Mutations in a minibinder against a PilZ domain-containing protein

The starting design is a helical minibinder of 85 residues, set against strands and loops of its target, a PilZ domain-containing protein.

Target sequence: MFTDDKRNFRRMQINTPAKLTTIEPIAGLNYNAECVDLSATGLSLHLDELLEPNSILLVHIDSTHPSIAPLDATAKVIRASKEDDGTITAGLEIIQFN

Starting design: SSEEAREETWELLEEIFEILQETDDPEELREALSEIIEILRENRDRELRKFVRSVLIILLNVVENEELAELLIEAIAEIEEIINQ

Co-folded model of the target and the binder:
């Protein structure tokens, strides 16, 4: 969480598909996820698997417009949980947008 | 400072998001995009430019209004032109 002495950065509530590819500690696993919000430093995802905290991932989001290149980013899993309704979530901190 | 520019650009991105969701006004969107691009031109921070581009790509995915989408596409293209300057 960003500092409380100013204001929390607001999170944008969105909904767009994302593809994840693991890099560390185990490379080459692929997951489909839904990006459900975005902040200045990270993304929140819904997906079908519980991700390992501190894992490093590639995040890939295709554009709906053909002339716009896909978004690729390197991110770290900073939290992962299963909610009461069975939804599996992850919070990612963006290391680098490419 | 770089921290101030990052905060200012995020505030503009939040404004852009609100325009896309609530007012649907192309002139408000054009003004907010013009302002954020001016900050990126004045702040020669390649990572900040990539950050703003990436957020706009995500926002483009959730926009249904064709006129607003075209404004976002133009802004993304403009950032691509300056990203390495």
């Amino acid at each position: 969480m960003f500092t409380d002495d100013k204001r929390n950065f607001r999170r944008m509530q969105i909904n767009t598909p994302a593809k994840l590819t693991t890099i560390e500690p185990i490379a080459g696993l692929n997951y489909n996820a839904e990006c459900v919000d975005l902040s200045a430093t990270g993304l929140s995802l819904h997906l079908d698997e519980l991700l390992e905290p501190n894992s490093i991932l590639l995040v890939h989001i295709d554009s709906t417009h053909p002339s716009i290149a896909p978004l690729d980013a390197t991110a770290k899993v900073i939290r992962a949980s299963k909610e009461d309704d069975g939804t599996i979530t992850a919070g990612l901190e963006i290391i680098q947008f490419n | 400072s770089s921290e101030e520019a990052r905060e200012e650009t995020w505030e503009l991105l939040e404004e852009i998001f609100e325009i896309l969701q609530e007012t649907d006004d192309p002139e408000e969107l054009r003004e907010a995009l013009s302002e954020i691009i001016e900050i990126l031109r004045e702040n020669r921070d390649r990572e900040l430019r990539k950050f703003v581009r990436s957020v706009l790509i995500i926002l483009l995915n959730v926009v249904e209004n064709e006129e607003l989408a075209e404004l976002l596409i133009e802004a993304i293209a403009e950032i691509e032109e300056i990203i390495n300057q």

All structures here are computed, and every statement about binding rests on prediction rather than measurement.

Binder helix 3 supplies most of the interface. Its F51, S54, V55, I57 and I58 cover a hydrophobic surface formed by target L38, A40, I61, I68, L71 and F97, while its N61 hydrogen-bonds to target T16, D62 and T64. On helix 1, W10, E14 and F17 meet the target segments R10–I14 and L38–A40. Helix 4 brings I73 and I76 against target I68. Below, residues belong to the binder unless assigned to the target, and each trial mutates the incumbent, the best design so far.

Trial 1. F17R with I73T is predicted to bind far more weakly than the starting design. F17 lies across target M12, Q13 and I14, whereas arginine retains only M12. Threonine at 73 keeps target I68 but loses H65. Both mutations put polar groups in place of hydrophobic ones, so either could be responsible.

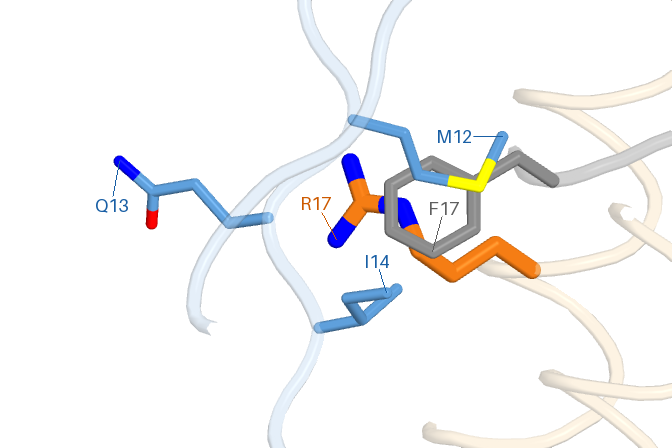
F17R beside target M12, Q13 and I14, with the old side chain in gray, the new one in orange and target residues in blue. Here and below, any dashes link polar atoms that lie close in one sampled model; only those that persist from model to model count as bonds in the text.

Trial 2. F51M comes out ahead in the prediction and becomes the incumbent. Phenylalanine touches target A40 and F97; methionine keeps only F97, and I58 gains a contact with target I14. The flexible side chain may let helix 3 settle more comfortably than the rigid ring does.

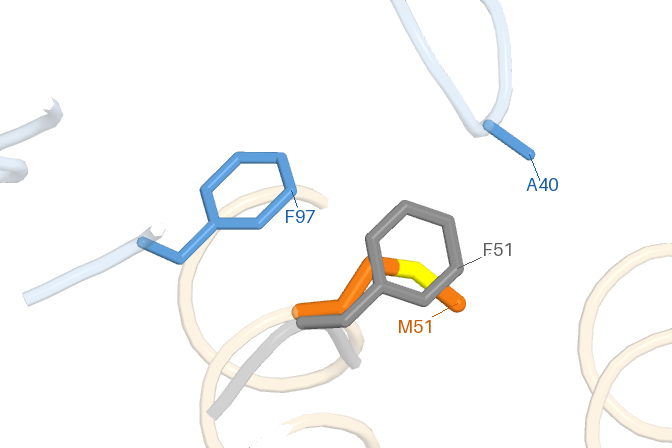
F51M with target A40 and F97.

Trial 3. With E7D and F17L, the modelled interface deteriorates. D7 rests against target R7, which E7 only grazes, but leucine at 17 gives up target Q13 and I14 and holds M12 alone. Hydrophobicity without a ring's reach may be insufficient here, although the two mutations are not separated.

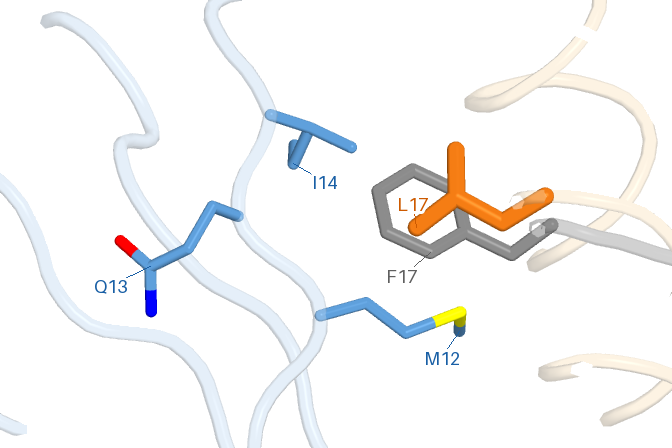
F17L with target M12, Q13 and I14.

Trial 4. E38R leaves predicted binding essentially unchanged and is not kept. Neither side chain at this helix 2 position has a lasting contact with the target, which probably explains why charge reversal is tolerated. V62 picks up target I14 without evident benefit.

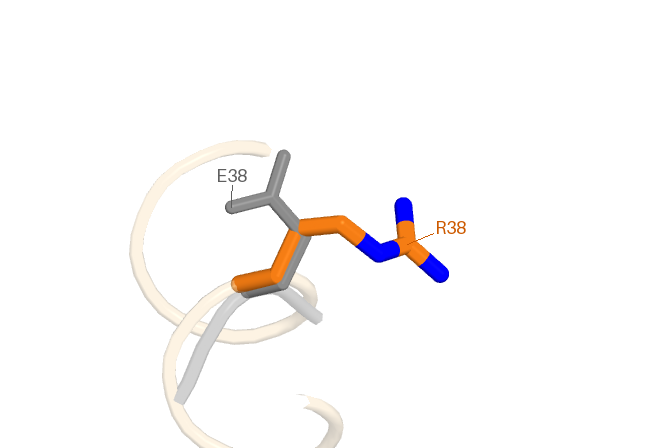
E38R, with no target residue near enough to draw.

Trial 5. W10F and V62I together are predicted to impair binding severely. Tryptophan spans target M12, S39 and A40, while the smaller phenylalanine reaches only A40. I62 makes firmer contact with target I14 than valine does, but F17 and I58 both lose that residue. Reduced coverage at 10, crowding at 62, or both could account for the decline.

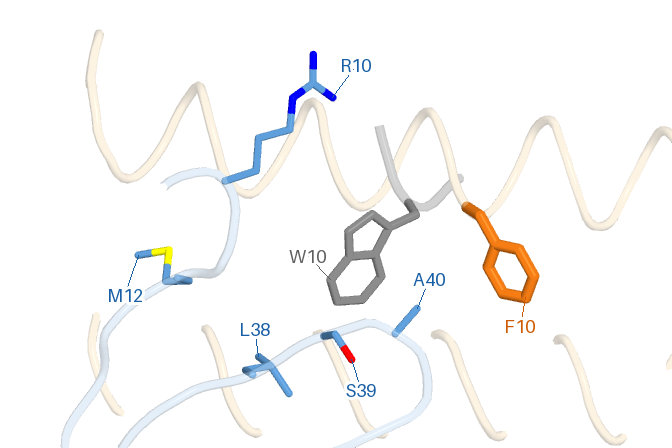
W10F with target R10, M12, L38, S39 and A40.

Trial 6. L60F falls behind the incumbent in the prediction. Leucine on helix 3 touches target H65, and phenylalanine adds target T64 and I68. I73 meanwhile loses its hold on target I68, suggesting that the ring competes with helix 4 for the same surface.

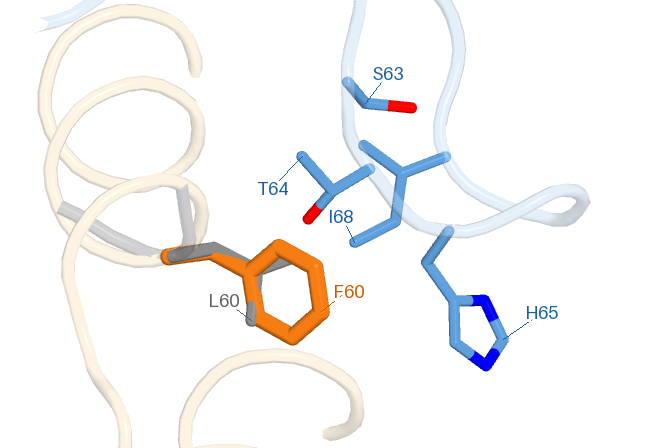
L60F with target S63, T64, H65 and I68.

Trial 7. I57Y is predicted to weaken binding greatly. Isoleucine sits against target I68. Tyrosine extends across target I61–S63 and I68–L71 and hydrogen-bonds to the backbone of target S63, A69 and L71. However, N61 loses its bond to target T16 and its packing against T64, and I76 parts from target I68. The bulky ring appears to make its contacts at the expense of the surrounding fit.

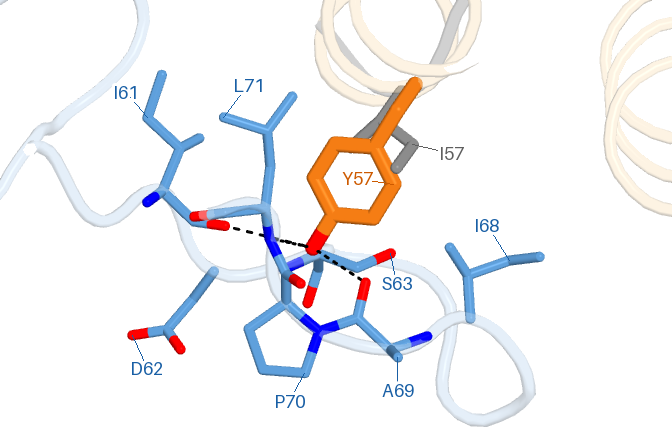
I57Y with target I61–S63 and I68–L71.

Trial 8. The L60Y variant is predicted to bind more weakly. Like phenylalanine, tyrosine reaches beyond target H65 to T64 and I68, and I73 again loses target I68. N61 also stops packing against target T64. The shared result suggests that ring bulk is the difficulty, and a hydroxyl does not relieve it.

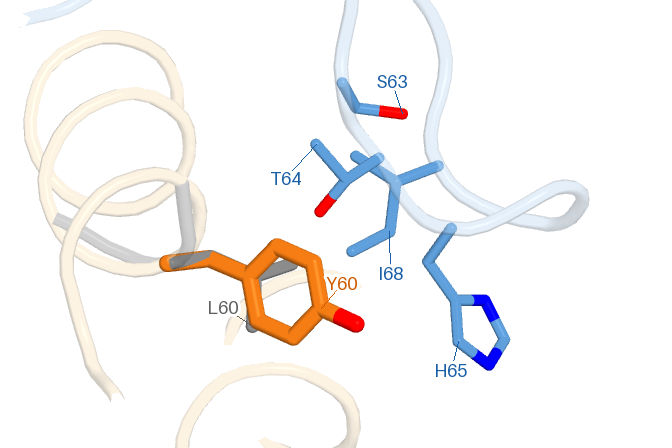
L60Y with target S63, T64, H65 and I68.

Trial 9. F17T with N61T comes out far behind in the prediction. T17 retains only target M12. T61 still hydrogen-bonds to target T16 but lacks asparagine's bonds to the backbone of target D62 and T64, plausibly because a short hydroxyl side chain cannot bridge as an amide does. New hydrogen bonds from Q21 to target Q13 and from the L60 backbone to target T64 do not compensate. The cost cannot be divided between the mutations.

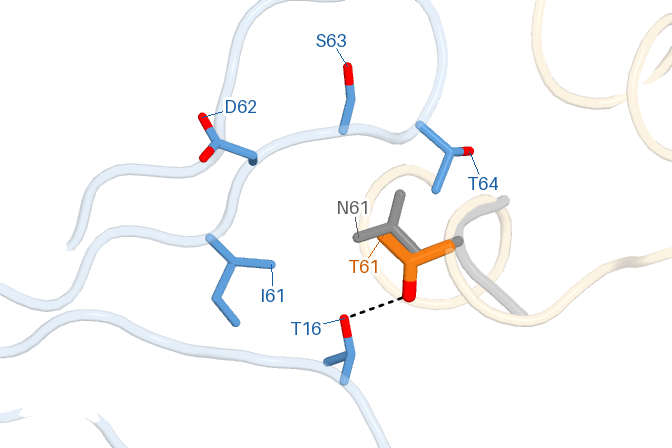
N61T with target T16 and I61–T64.

Trial 10. E7R with F17Y is about level with the incumbent in the prediction, and neither is kept. Position 7 goes from grazing target R7 to having no stable contact. Tyrosine preserves the ring contacts with target M12 and Q13, loses I14, and adds a hydrogen bond to the Q13 backbone, which may be an even exchange.

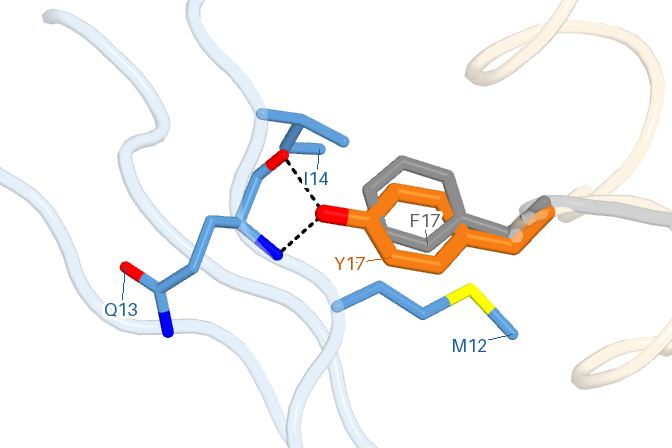
F17Y with target M12, Q13 and I14.

Trial 11. Under N61L, the modelled interface deteriorates sharply. Leucine is close to asparagine in size and lies against target T16, S63 and T64, but cannot form the hydrogen bonds to target T16, D62 and T64. K50 also loses its packing against target F97. This single mutation suggests that filling the site is no substitute for pairing its polar groups.

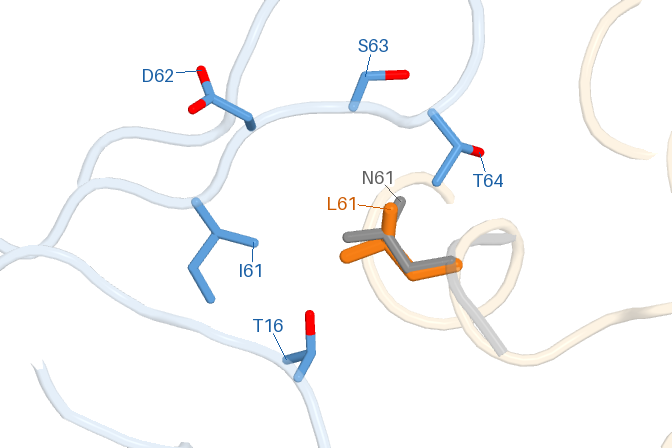
N61L with target T16 and I61–T64.

Trial 12. E7R with N61Q is predicted to bind much more weakly. Arginine at 7 only brushes target F9. Glutamine keeps the backbone bonds to target D62 and T64, but trades the bond to target T16 for one to T64 and no longer packs against T64. Its extra methylene may misplace the amide, though N61Q is not tested alone.

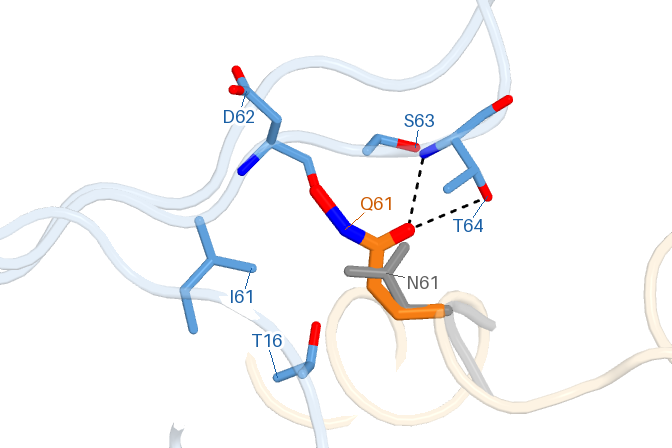
N61Q with target T16 and I61–T64.

Trial 13. Combining F17Y and E38R makes no appreciable difference to predicted binding, so the incumbent stands. Tyrosine again exchanges contact with target I14 for a bond to the target Q13 backbone, and position 38 remains outside the interface. Either aromatic ring seems acceptable at 17.

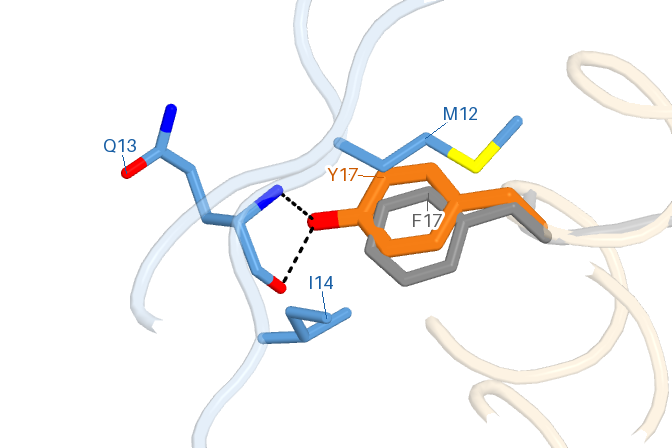
F17Y beside target M12, Q13 and I14.

Trial 14. E18D with S54G is predicted to strengthen binding, and both join F51M in the incumbent. E18 scarcely meets target R10, whereas the shorter aspartate forms a salt bridge with it. Glycine largely gives up serine's contacts with target L71 and F97, and both F17 and I58 lose target I14. The gain could reflect the charge pair, removal of a hydroxyl from a hydrophobic patch, or both.

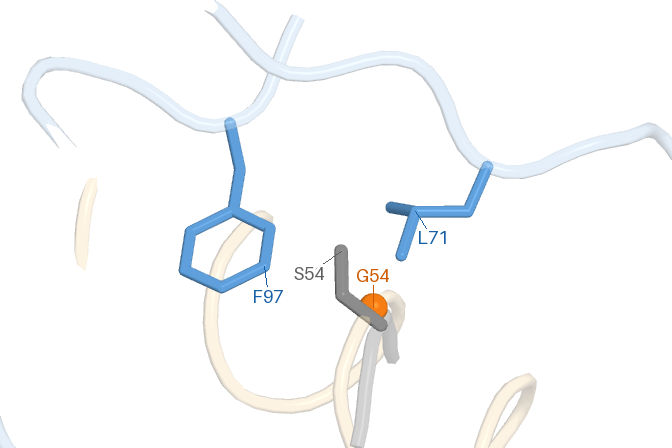
S54G with target L71 and F97.

Trial 15. I73V neither improves nor impairs predicted binding noticeably and is set aside. Valine touches target H65 and I68 just as isoleucine does, so the extra carbon seems dispensable.

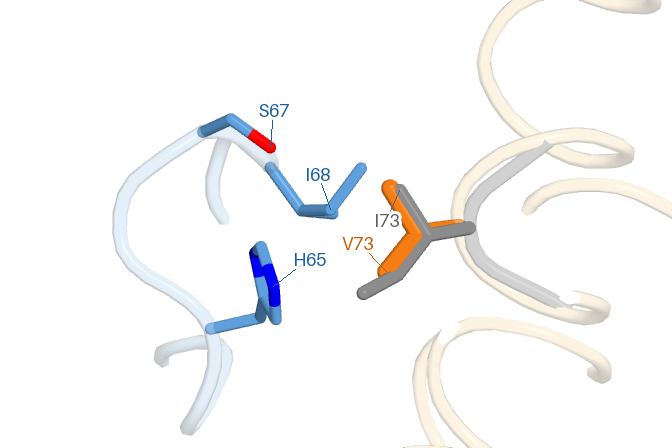
I73V with target H65, S67 and I68.

Trial 16. L13R and E14T put the design far behind in the prediction. L13 lightly touches target M12 and E14 lies against target R10, but neither replacement holds a contact. The binder shifts: W10 leaves target M12, S39 and A40 for T41, and F17 gains target L38 and S39. Adding a positive charge and removing a negative one near target R10 may unseat helix 1, with the share of each unknown.

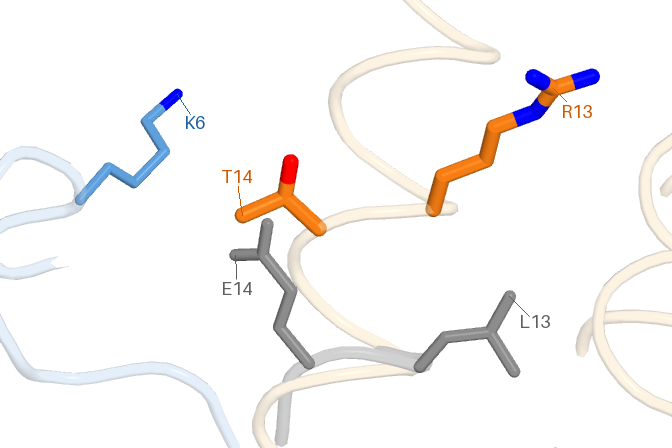
L13R and E14T near target K6, with the old binder laid onto the new pose.

Trial 17. With F17Y and E47Q, the modelled interface improves, and both are carried forward. Y17 keeps target M12 and Q13 and adds the bond to the Q13 backbone. E47 only skims target Q96 and F97, while glutamine, whose amide can donate a hydrogen bond, rests on both and bonds to the F97 backbone. I58 regains target I14. The earlier neutral results with F17Y hint at a role for E47Q, but the incumbent has since changed and neither mutation is isolated.

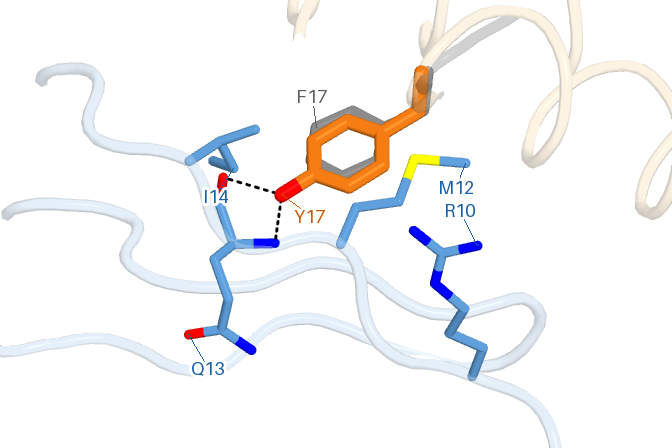
F17Y with target R10, M12, Q13 and I14.

Trial 18. R6F with R53H is predicted to impair binding. F6 reaches target A40, where R6 has no stable contact. H53 lies against target A69 and lacks arginine's bond to the target N98 backbone. K50 now bonds to that backbone, and E80 to the backbone of target A69. Given these gains, the contacts do not clearly explain the result.

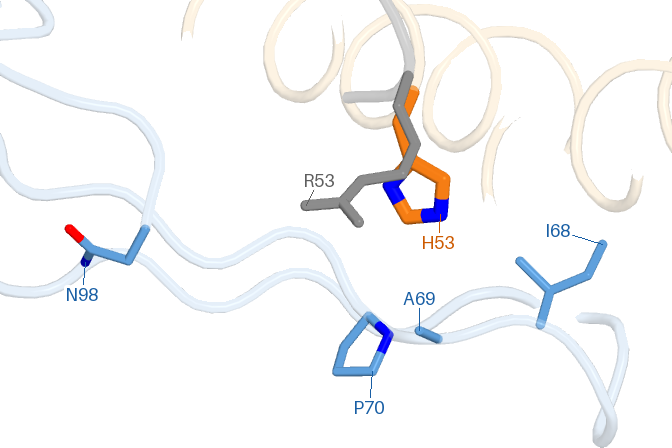
R53H with target I68, A69, P70 and N98.

The best design overall is the incumbent from trial 17, carrying F17Y, E18D, E47Q, F51M and S54G. It is predicted to bind far more tightly than the starting design, and its interface is modelled with confidence.

Final design: SSEEAREETWELLEEIYDILQETDDPEELREALSEIIEILRENRDRQLRKMVRGVLIILLNVVENEELAELLIEAIAEIEEIINQ

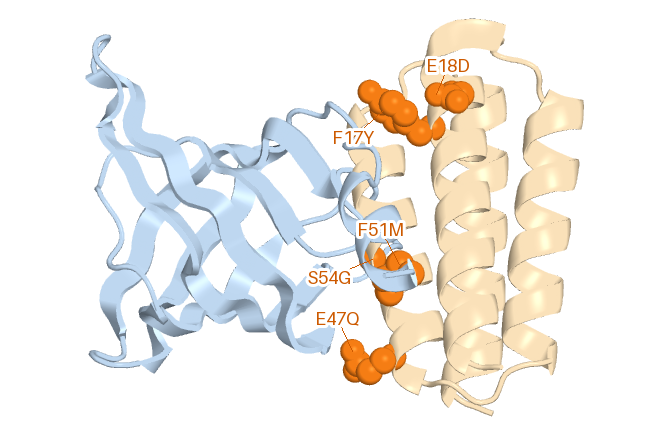
The final complex, with the target in pale blue, the binder in pale orange and side chains that differ from the start as orange spheres.

Against this target, the predictions favor a helix 3 that lays aliphatic side chains at 55, 57 and 58 over target L38, I61, I68 and L71, with methionine at 51 against target F97. They favor asparagine at 61, bridging target T16 and the backbone of D62 and T64; every variant that replaces it falls far behind. On helix 1, the preferred designs have tryptophan at 10, an aromatic ring at 17 over target M12 and Q13, and acidic residues at 14 and 18 facing target R10. D18 with G54, and Y17 with Q47, are supported as pairs. Isoleucine or valine serves at 73, against target H65 and I68. The predictions disfavor aromatic bulk at 57 or 60 despite the added contacts, along with the tested combinations that shrink W10, remove the ring at 17, replace R53, or make positions 13 and 14 more positive.